Substitutions in a minibinder against a DUF952 domain-containing protein

The starting design was a 67-residue minibinder, modelled against a DUF952 domain-containing protein from Alphaproteobacteria.

Starting design: MYNYSKEYLILAFKKFLELGKEALADPDNTEAWDSLQALYVISGALEQDNPEDFIKSAESILKELEQ

Target: MELTHPMKIYKICDARLWKDAEQAGTFHGAGIDIDDGYIHFSTAAQLPDTARLHYHNRDGQLLITVDSTLLDIKWEPSRGGDMFPHLYSALDLKHCIHVEALFLDENKVPTPIIGWPK

Backbone model:
Amino acid sequence: MELTHPMKIYKICDARLWKDAEQAGTFHGAGIDIDDGYIHFSTAAQLPDTARLHYHNRDGQLLITVDSTLLDIKWEPSRGGDMFPHLYSALDLKHCIHVEALFLDENKVPTPIIGWPK
Amino acid sequence: MYNYSKEYLILAFKKFLELGKEALADPDNTEAWDSLQALYVISGALEQDNPEDFIKSAESILKELEQ
């Protein structure tokens, strides 16, 4: 029996960039997404490592929750060989279902006020 | 616009107050100012220039939320 991929996928994104995306209705990626040609997402289980490894000491970050069910998500190996969700198109914001602020913890890692999603 | 639980809004606005007061006390604290940008997106408040006005607004909102 095949396992299904999670409905919710997540993006950590600078708030100023997300404000621009909200005004445009679409998000075209940030930082390495532009260079790689696709938007990188994380699952809930991958988020703590994503924040720690790639967003250390980065103020002003948001956690964006995206409903993947109508997106053409490509699951591809990345760091450590684990499968990560990628989107090779711009993200229409109608697929975004939640946004929350992240704040640096004692280790300078952006962290949600209420805790990481499960 | 996204739906936020009352619990989240209370905690977010308490954090907003903490950072706004830190930014007022130390104008060189760019970390506090940068972090407030994320709360601006959540609260719908403008990226506003005057932290005293943000603090007053946040205090009013928090008071209503905690009733």

All structures and outcomes described here came from computation, and none was measured in an experiment.

The binder met the target with its N-terminal loop and two helices. In the loop, Y2 and Y4 lay along the target strand from I97 to V99, with Y4 hydrogen bonded to the backbone of target V99. On helix 1, Y8 rested against target E100, I113 and I114 and hydrogen bonded to the backbone of target A101. L11 touched target I113, while K15 and L19 met target F103.

On helix 2, E31 and D34 sat close to the like-charged target D59, and D34 formed a salt bridge with target R16, which Q37 also touched. S35 hydrogen bonded to target D59 and, with L39, contacted target F103. A38, V41 and I42 together covered target A15, G60, L62 and V99 to A101. Beyond the helix, E47 paired with target K19.

Each design below was built on the best one so far, the incumbent, and compared with it. Residues belong to the binder unless marked as the target's.

1. Carrying L11Y/Y40H, the binder formed a predicted interaction weaker than that of the starting design. Y11 touched target I113 as the leucine had, and position 40 on helix 2 had no stable partner with either side chain. However, Y8 lost target I114 and V41 lost target A15. The larger ring at position 11 may have disturbed nearby Y8, but neither substitution was tested alone. Both were discarded.

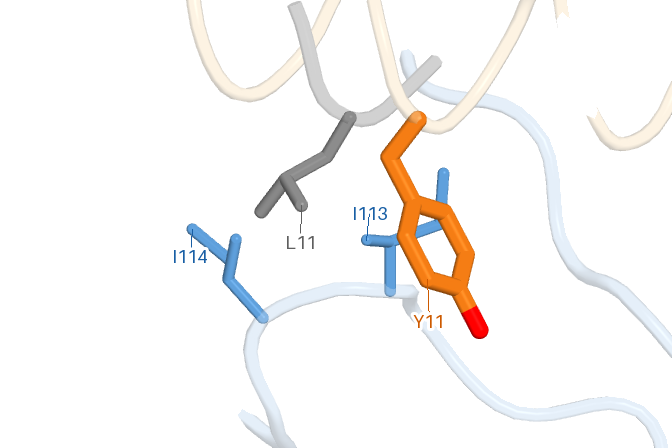
L11Y beside target I113 and I114, with the old side chain in gray, the new one in orange and target residues in blue. Each close-up shows one of several predicted models, with close polar atoms joined by dashes; the text goes by what most predictions agree on, which may be fewer bonds.

2. Predicted binding, given E31D/L39Q, rose sharply. The shorter D31 remained near the negative charge of target D59, and Q39 gave up the leucine's contact with target F103 without finding a steady replacement. The gains lay elsewhere: F16 on helix 1 reached target A101 and F103, and Y40 reached target A15. Meanwhile V41 lost target A15, and Y4 and I42 no longer rested on target V99. Removing the leucine may have let F16 settle against a hydrophobic patch, although the credit could not be divided between the substitutions. This design became the incumbent.

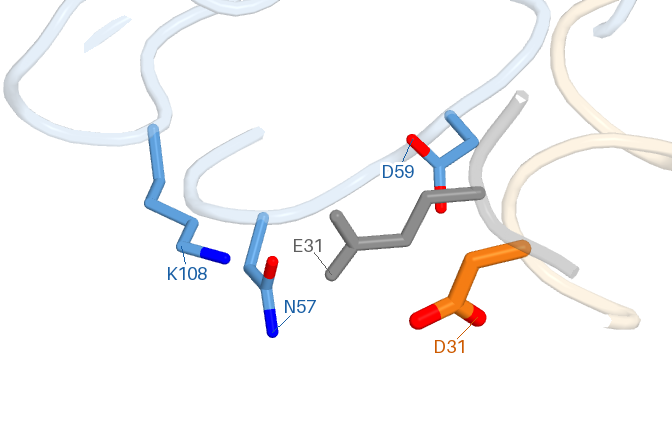
E31D with target N57, D59 and K108.

3. The S43A substitution reduced predicted affinity for the target. Neither serine nor alanine at this helix 2 position made a lasting contact with the target, and the one change elsewhere was a salt bridge gained between E47 and target K19. The contacts did not explain the decline, and S43 was kept.

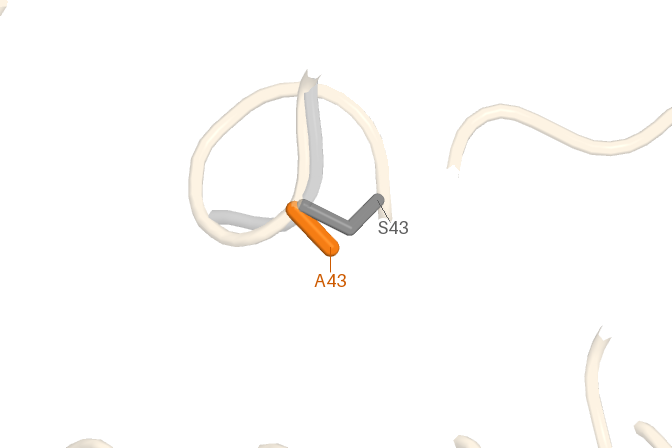
S43A, with no target residue near enough to be drawn.

4. Computed affinity following N3K/S35I turned out lower. Loop position 3 only grazed target H98, before and after. On helix 2, isoleucine lay against target D59 and G60 but had no hydroxyl to continue the serine's hydrogen bond to that aspartate. The binder shifted, bringing A38 onto target R16 and D31 away from target D59, while L19 left target F103 and D34 lost its salt bridge. A nonpolar group beside a carboxylate was a plausible cost, though N3K could have contributed. The incumbent stood.

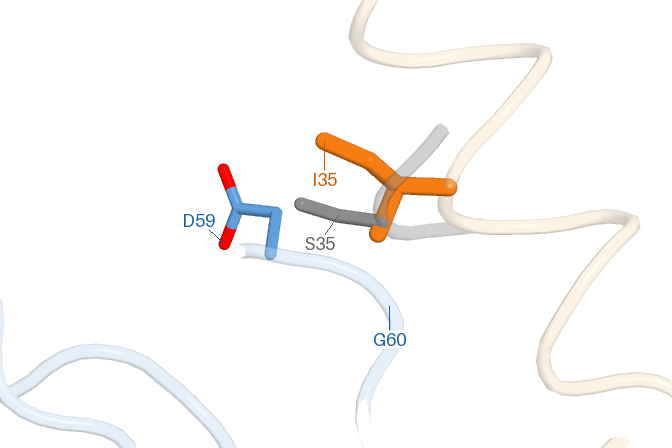
S35I with target D59 and G60.

5. Given Q37T, the binder was expected to bind the target worse. Q37 had reached from helix 2 to lie against target R16, whereas threonine made no consistent contact. The shorter side chain probably could not span the gap, and its branched shape is also less suited to a helix. Glutamine was retained.

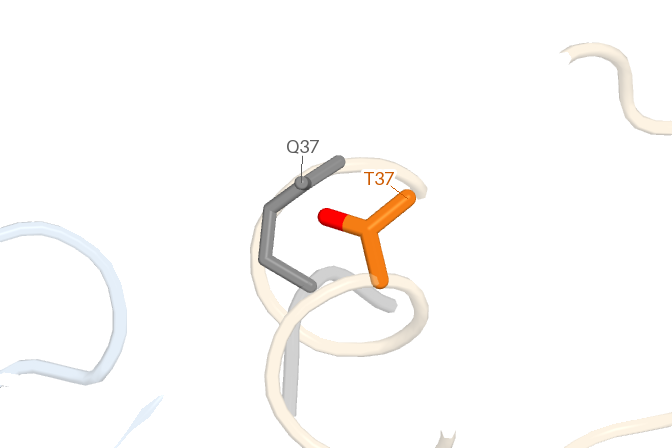
Q37T, with the old binder laid onto the new pose and no target residue close enough to draw.

6. Against the incumbent, Y8W/F16V was predicted to be far weaker. Y8 had lain against target E100 and I114 while hydrogen bonding to the backbone of target A101, and F16 had covered target A101 and F103. The new binder could not be placed reliably, so its contacts were unknown. Tryptophan lacks the tyrosine hydroxyl and valine has much less reach than phenylalanine, so either change could have loosened helix 1. Neither was carried forward.

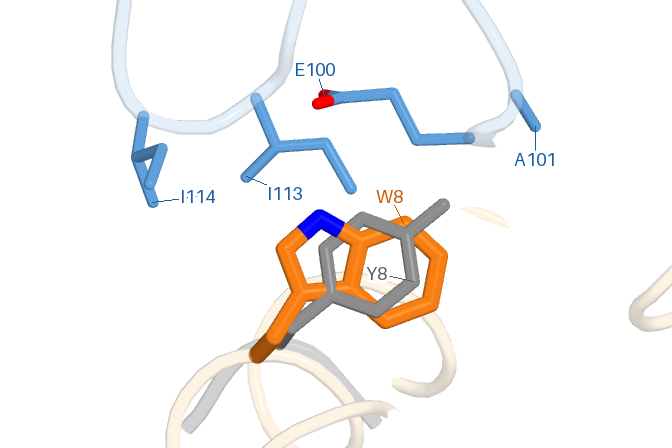
Y8W with target E100, A101, I113 and I114.

7. Carrying Y2E, the binder made a weaker modelled interaction than the incumbent did. The tyrosine had stretched across target I97, H98 and V99, and glutamate held on to none of them. Y4 and I42 picked up contacts on the same strand, but S35 lost its hydrogen bond, A38 left target G60 and Y40 left target A15. A broad ring apparently suited this strand better than a flexible, charged side chain that favors water. Y2 stayed.

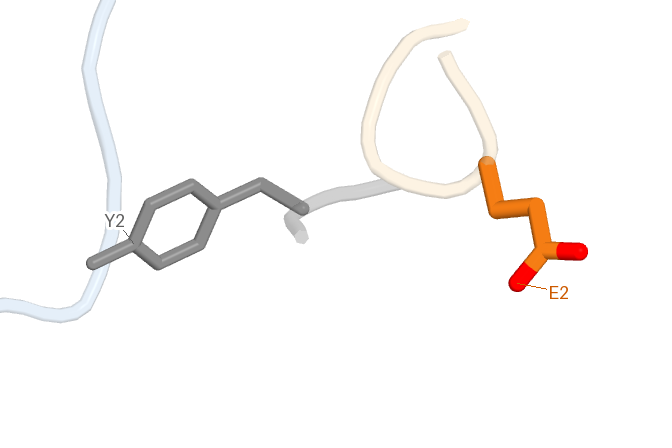
Y2E, with the old binder superimposed on the new pose and no target residue within drawing range.

8. Computed binding, given Y4A/A38F, dropped steeply, and no dependable arrangement of the complex emerged. In the incumbent, Y4 had touched target H98 and hydrogen bonded to the backbone of target V99, while A38 had sat against target G60. Alanine may have weakened the loop's hold on the strand, and phenylalanine may have been too large for a spot where helix 2 approached the target backbone. The two effects could not be separated, and the pair was dropped.

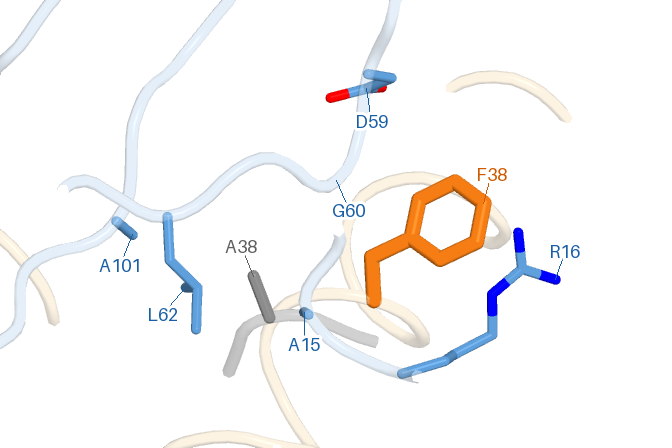
A38F among target A15, R16, D59, G60, L62 and A101.

9. The T30I substitution was roughly neutral with respect to predicted affinity. This helix 2 position had no regular partner on the target as either threonine or isoleucine, so the added hydrophobic surface presumably had nothing to bury itself against. The incumbent was unchanged.

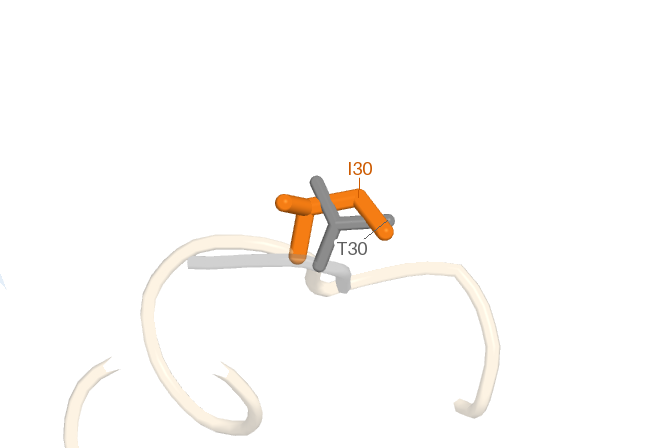
T30I, with no target residue close enough to appear.

10. Predicted affinity following E7Y/K15V turned out about the same, although the binder adopted a different pose. E7 had touched target I114, whereas Y7 lay against target A15, W18, K19, E22 and L62 and hydrogen bonded to that glutamate. Position 15 moved from target F103 to target I113. The largely helical patch around target W18 seemed able to accommodate an aromatic ring, but the rearrangement brought no net advantage and the substitutions were not kept.

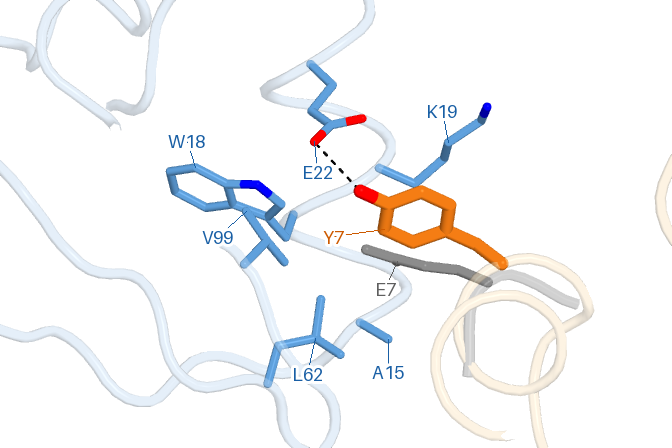
E7Y with target A15, W18, K19, E22, L62 and V99, the old binder laid onto the new pose.

11. Given Y8E/A38G, the binder was expected to bind far worse. Its position on the target became too uncertain for contacts to be read. Glutamate removed the ring that had lain against target E100 and I114, and in the old pose it would have brought a negative charge near that acidic residue. Glycine removed the methyl group facing target G60 and may have destabilized helix 2. Either could account for the loss, and both were set aside.

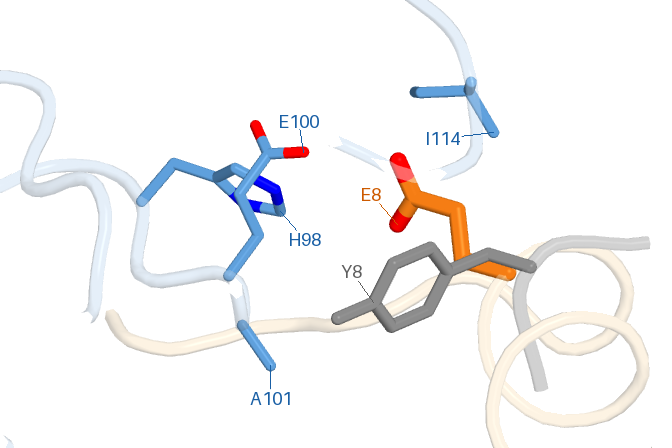
Y8E with target H98, E100, A101 and I114.

12. Compared with the incumbent, D34R/A38L was computed to be much weaker. The charge reversal exchanged a salt bridge to target R16 for bridges to target D14 and D59, but left R34 near the positive charge of target R16. L38 reached beyond target G60 to target Q61, L62 and A101, and E47 paired with target K19. Against these gains, F16 lost target A101, and the hydrogen bonds from S35 to target D59 and from Y40 to target E22 disappeared. Repulsion or crowding may have outweighed the new contacts, a reminder that touching more of a target need not mean fitting it better. The incumbent remained.

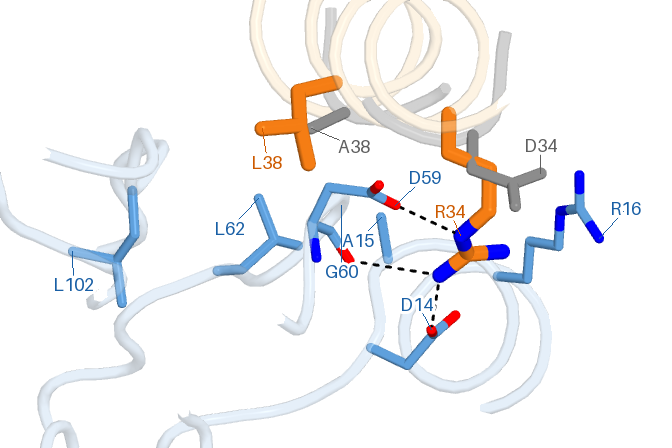
D34R/A38L with target D14, A15, R16, D59, G60, L62 and L102.

13. Carrying Y8E/L11I, the binder formed a far weaker predicted interaction than the incumbent, and its placement was unreliable. Both substitutions altered the part of helix 1 that had faced target I113 and I114. Isoleucine preserved the hydrophobic character of L11, so the loss of the Y8 ring and its bond to the backbone of target A101 seemed the likelier cause. Every design replacing Y8 had fared much worse, although each included a second substitution. This one was also discarded.

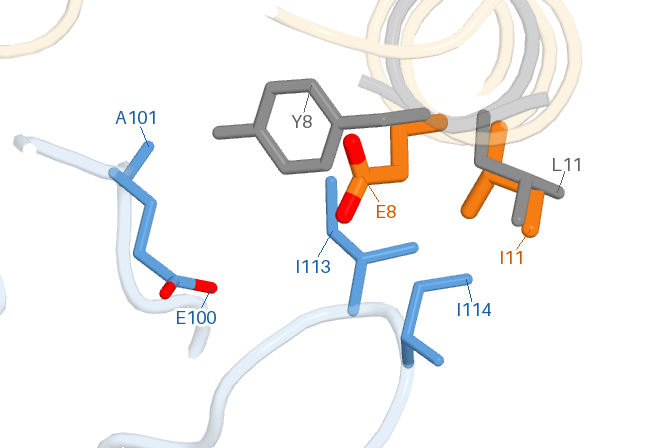
Y8E/L11I with target E100, A101, I113 and I114.

14. Modelled binding, given Y40M, stayed about level. In the incumbent, Y40 lay against target A15, K19, E22 and L62, with hydrogen bonds to target E22 and the backbone of target K19. Methionine maintained none of these, and the binder shifted. D31 left target D59 for a salt bridge with target R16, and A38 met target A15 and R16, while D34 lost its salt bridge and S35 its hydrogen bond. The new arrangement appeared to compensate for the missing tyrosine, but with no clear gain Y40 was kept.

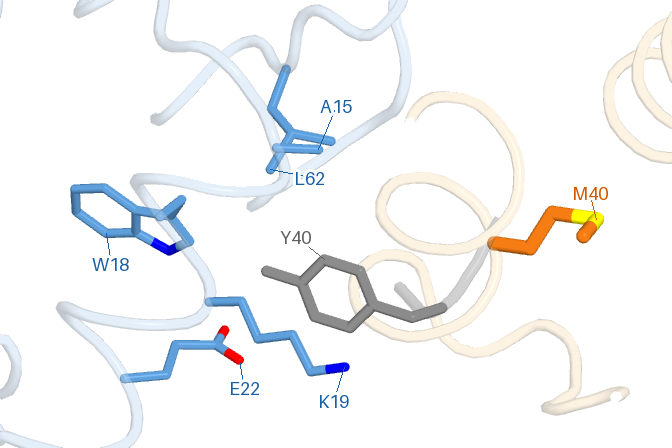
Y40M with target A15, W18, K19, E22 and L62.

15. The Y2M/F16V substitutions greatly reduced predicted affinity. M2 kept target H98 and V99 but lost target I97, and V16 kept target F103 but lost target A101. Q39 gained contact with target F103 and a hydrogen bond to the backbone of target L102, while D31 moved off target D59 and both D34 and Q37 lost their interactions with target R16. Each replacement covered less of the target than its aromatic predecessor, suggesting that shape mattered as well as hydrophobicity. F16V had now appeared in two large losses, though never alone. Neither substitution was retained.

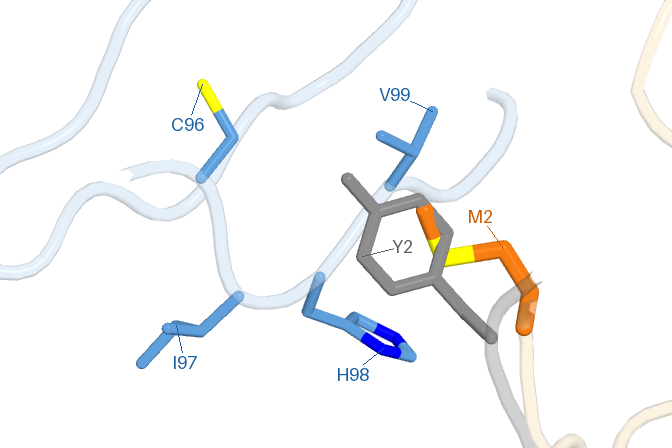
Y2M with target C96, I97, H98 and V99.

16. Computed affinity following L19P turned out far lower. The leucine had leaned on target F103 alongside K15 and F16, and proline did not sustain that contact. Proline also lacks the amide hydrogen needed for helical hydrogen bonding, so it may have distorted this part of helix 1. D31 moved away from target D59, but any relief of repulsion was evidently too small to compensate. L19 stayed.

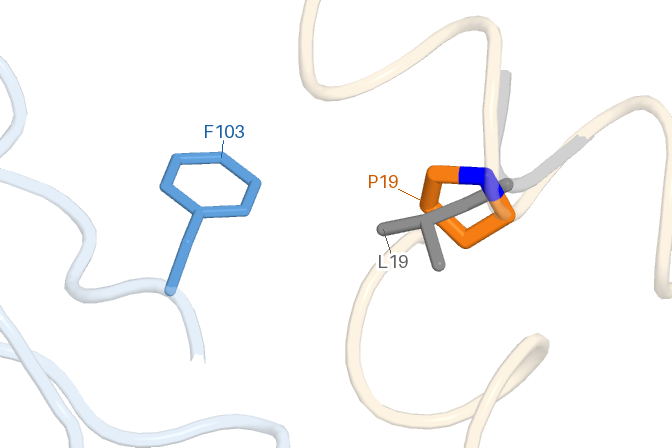
L19P with target F103.

17. Given L46P, the binder was expected to bind the target far better. Position 46, in the loop after helix 2, had no stable contact with the target before or after, yet the pose shifted. D31 left target D59 and replaced D34 as the salt bridge partner of target R16. S35 hydrogen bonded to the same arginine, A38 gained target A15, and F16 lost target A101. Proline restricts the backbone, and a stiffer loop may have favored a better seating of helix 2. The new salt bridge was probably not the whole explanation, since it had also formed with Y40M without a benefit. This design became the incumbent.

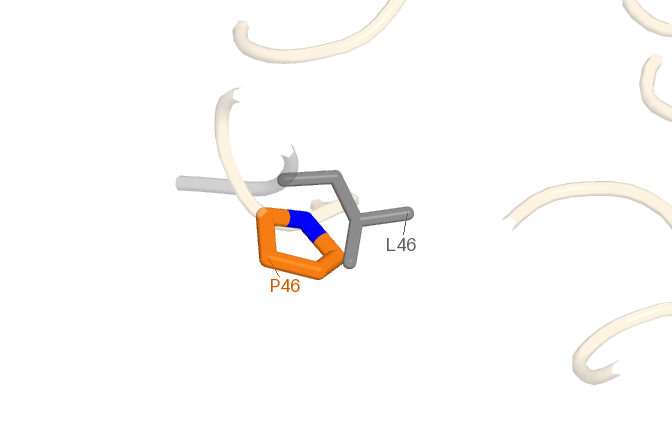
L46P, with no target residue near enough to be shown.

18. Set against the new incumbent, D31E was predicted to be about equivalent. Glutamate kept the salt bridge to target R16, and Y4 gained contact with target V99, so either acidic side chain seemed to serve. Because this reversed half of E31D/L39Q, it hinted that L39Q had driven that earlier gain, although the pose had changed in between. D31 was retained.

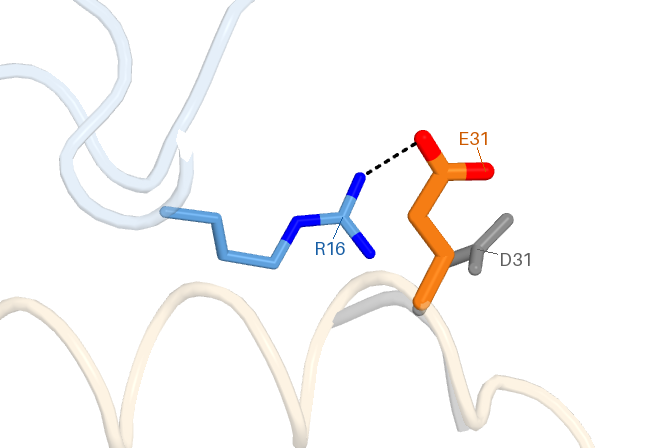
D31E with target R16.

19. Carrying I42W, the binder formed a much weaker computed interaction than the incumbent. In the shifted pose, I42 had nestled against target A15, W18, K19 and L62. Tryptophan kept only the last of these and lay instead against target V99, E100 and A101, while E7 lost target I114 and Q39 lost target A15. The indole ring was probably too bulky for the site that isoleucine had filled, and the substitution was not kept.

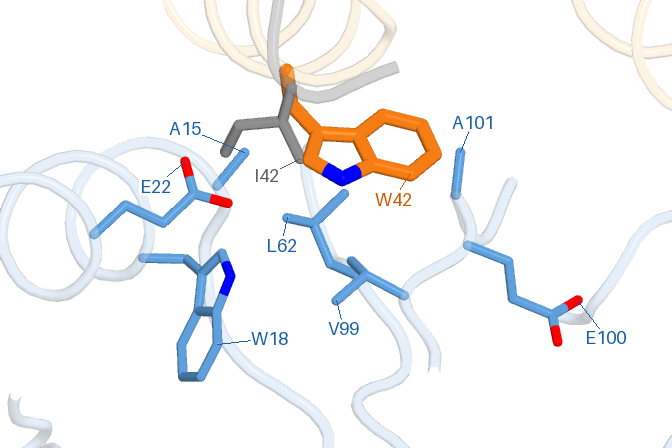
I42W with target A15, W18, E22, L62, V99, E100 and A101.

The best design overall was design 17, which carried E31D/L39Q/L46P and was predicted to bind far better than the starting design, with a confidently modelled interface.

Final design: MYNYSKEYLILAFKKFLELGKEALADPDNTDAWDSLQAQYVISGAPEQDNPEDFIKSAESILKELEQ

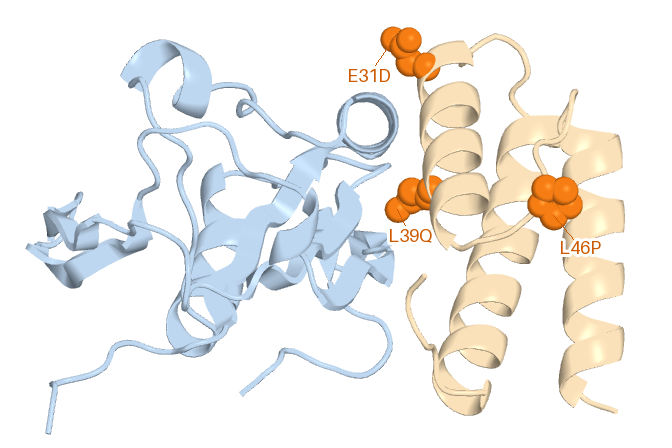
The whole final complex, with the target in pale blue, the binder in pale orange and the side chains that differ from the start as orange spheres.

The predictions favored a binder that laid aromatic side chains along the target strand from I97 to A101. Y2 supplied a broad contact, and Y4 and Y8 added hydrogen bonds to the target backbone. They also favored hydrophobic cover from helix 1, with L11 at target I113 and with F16 and L19 joining K15 at target F103. The evidence was most direct for Y2 and L19, since the others were changed only in pairs.

On helix 2, the favored arrangement offered target R16 an acidic residue at position 31 and a small hydrogen bonding side chain at 35. It placed alanine at 38 against target A15 and R16, and a medium-sized hydrophobic residue at 42 against target W18 and L62. Glutamine at 39, which had no steady partner when introduced, ended up hydrogen bonded to the backbone of target Q61 and L102. Away from direct contact, the predictions preferred serine to alanine at 43 and proline to leucine in the loop at 46. They argued against proline in helix 1 at position 19, glutamate in place of the tyrosines on the target strand, and added bulk at position 42 or, less certainly, at 38.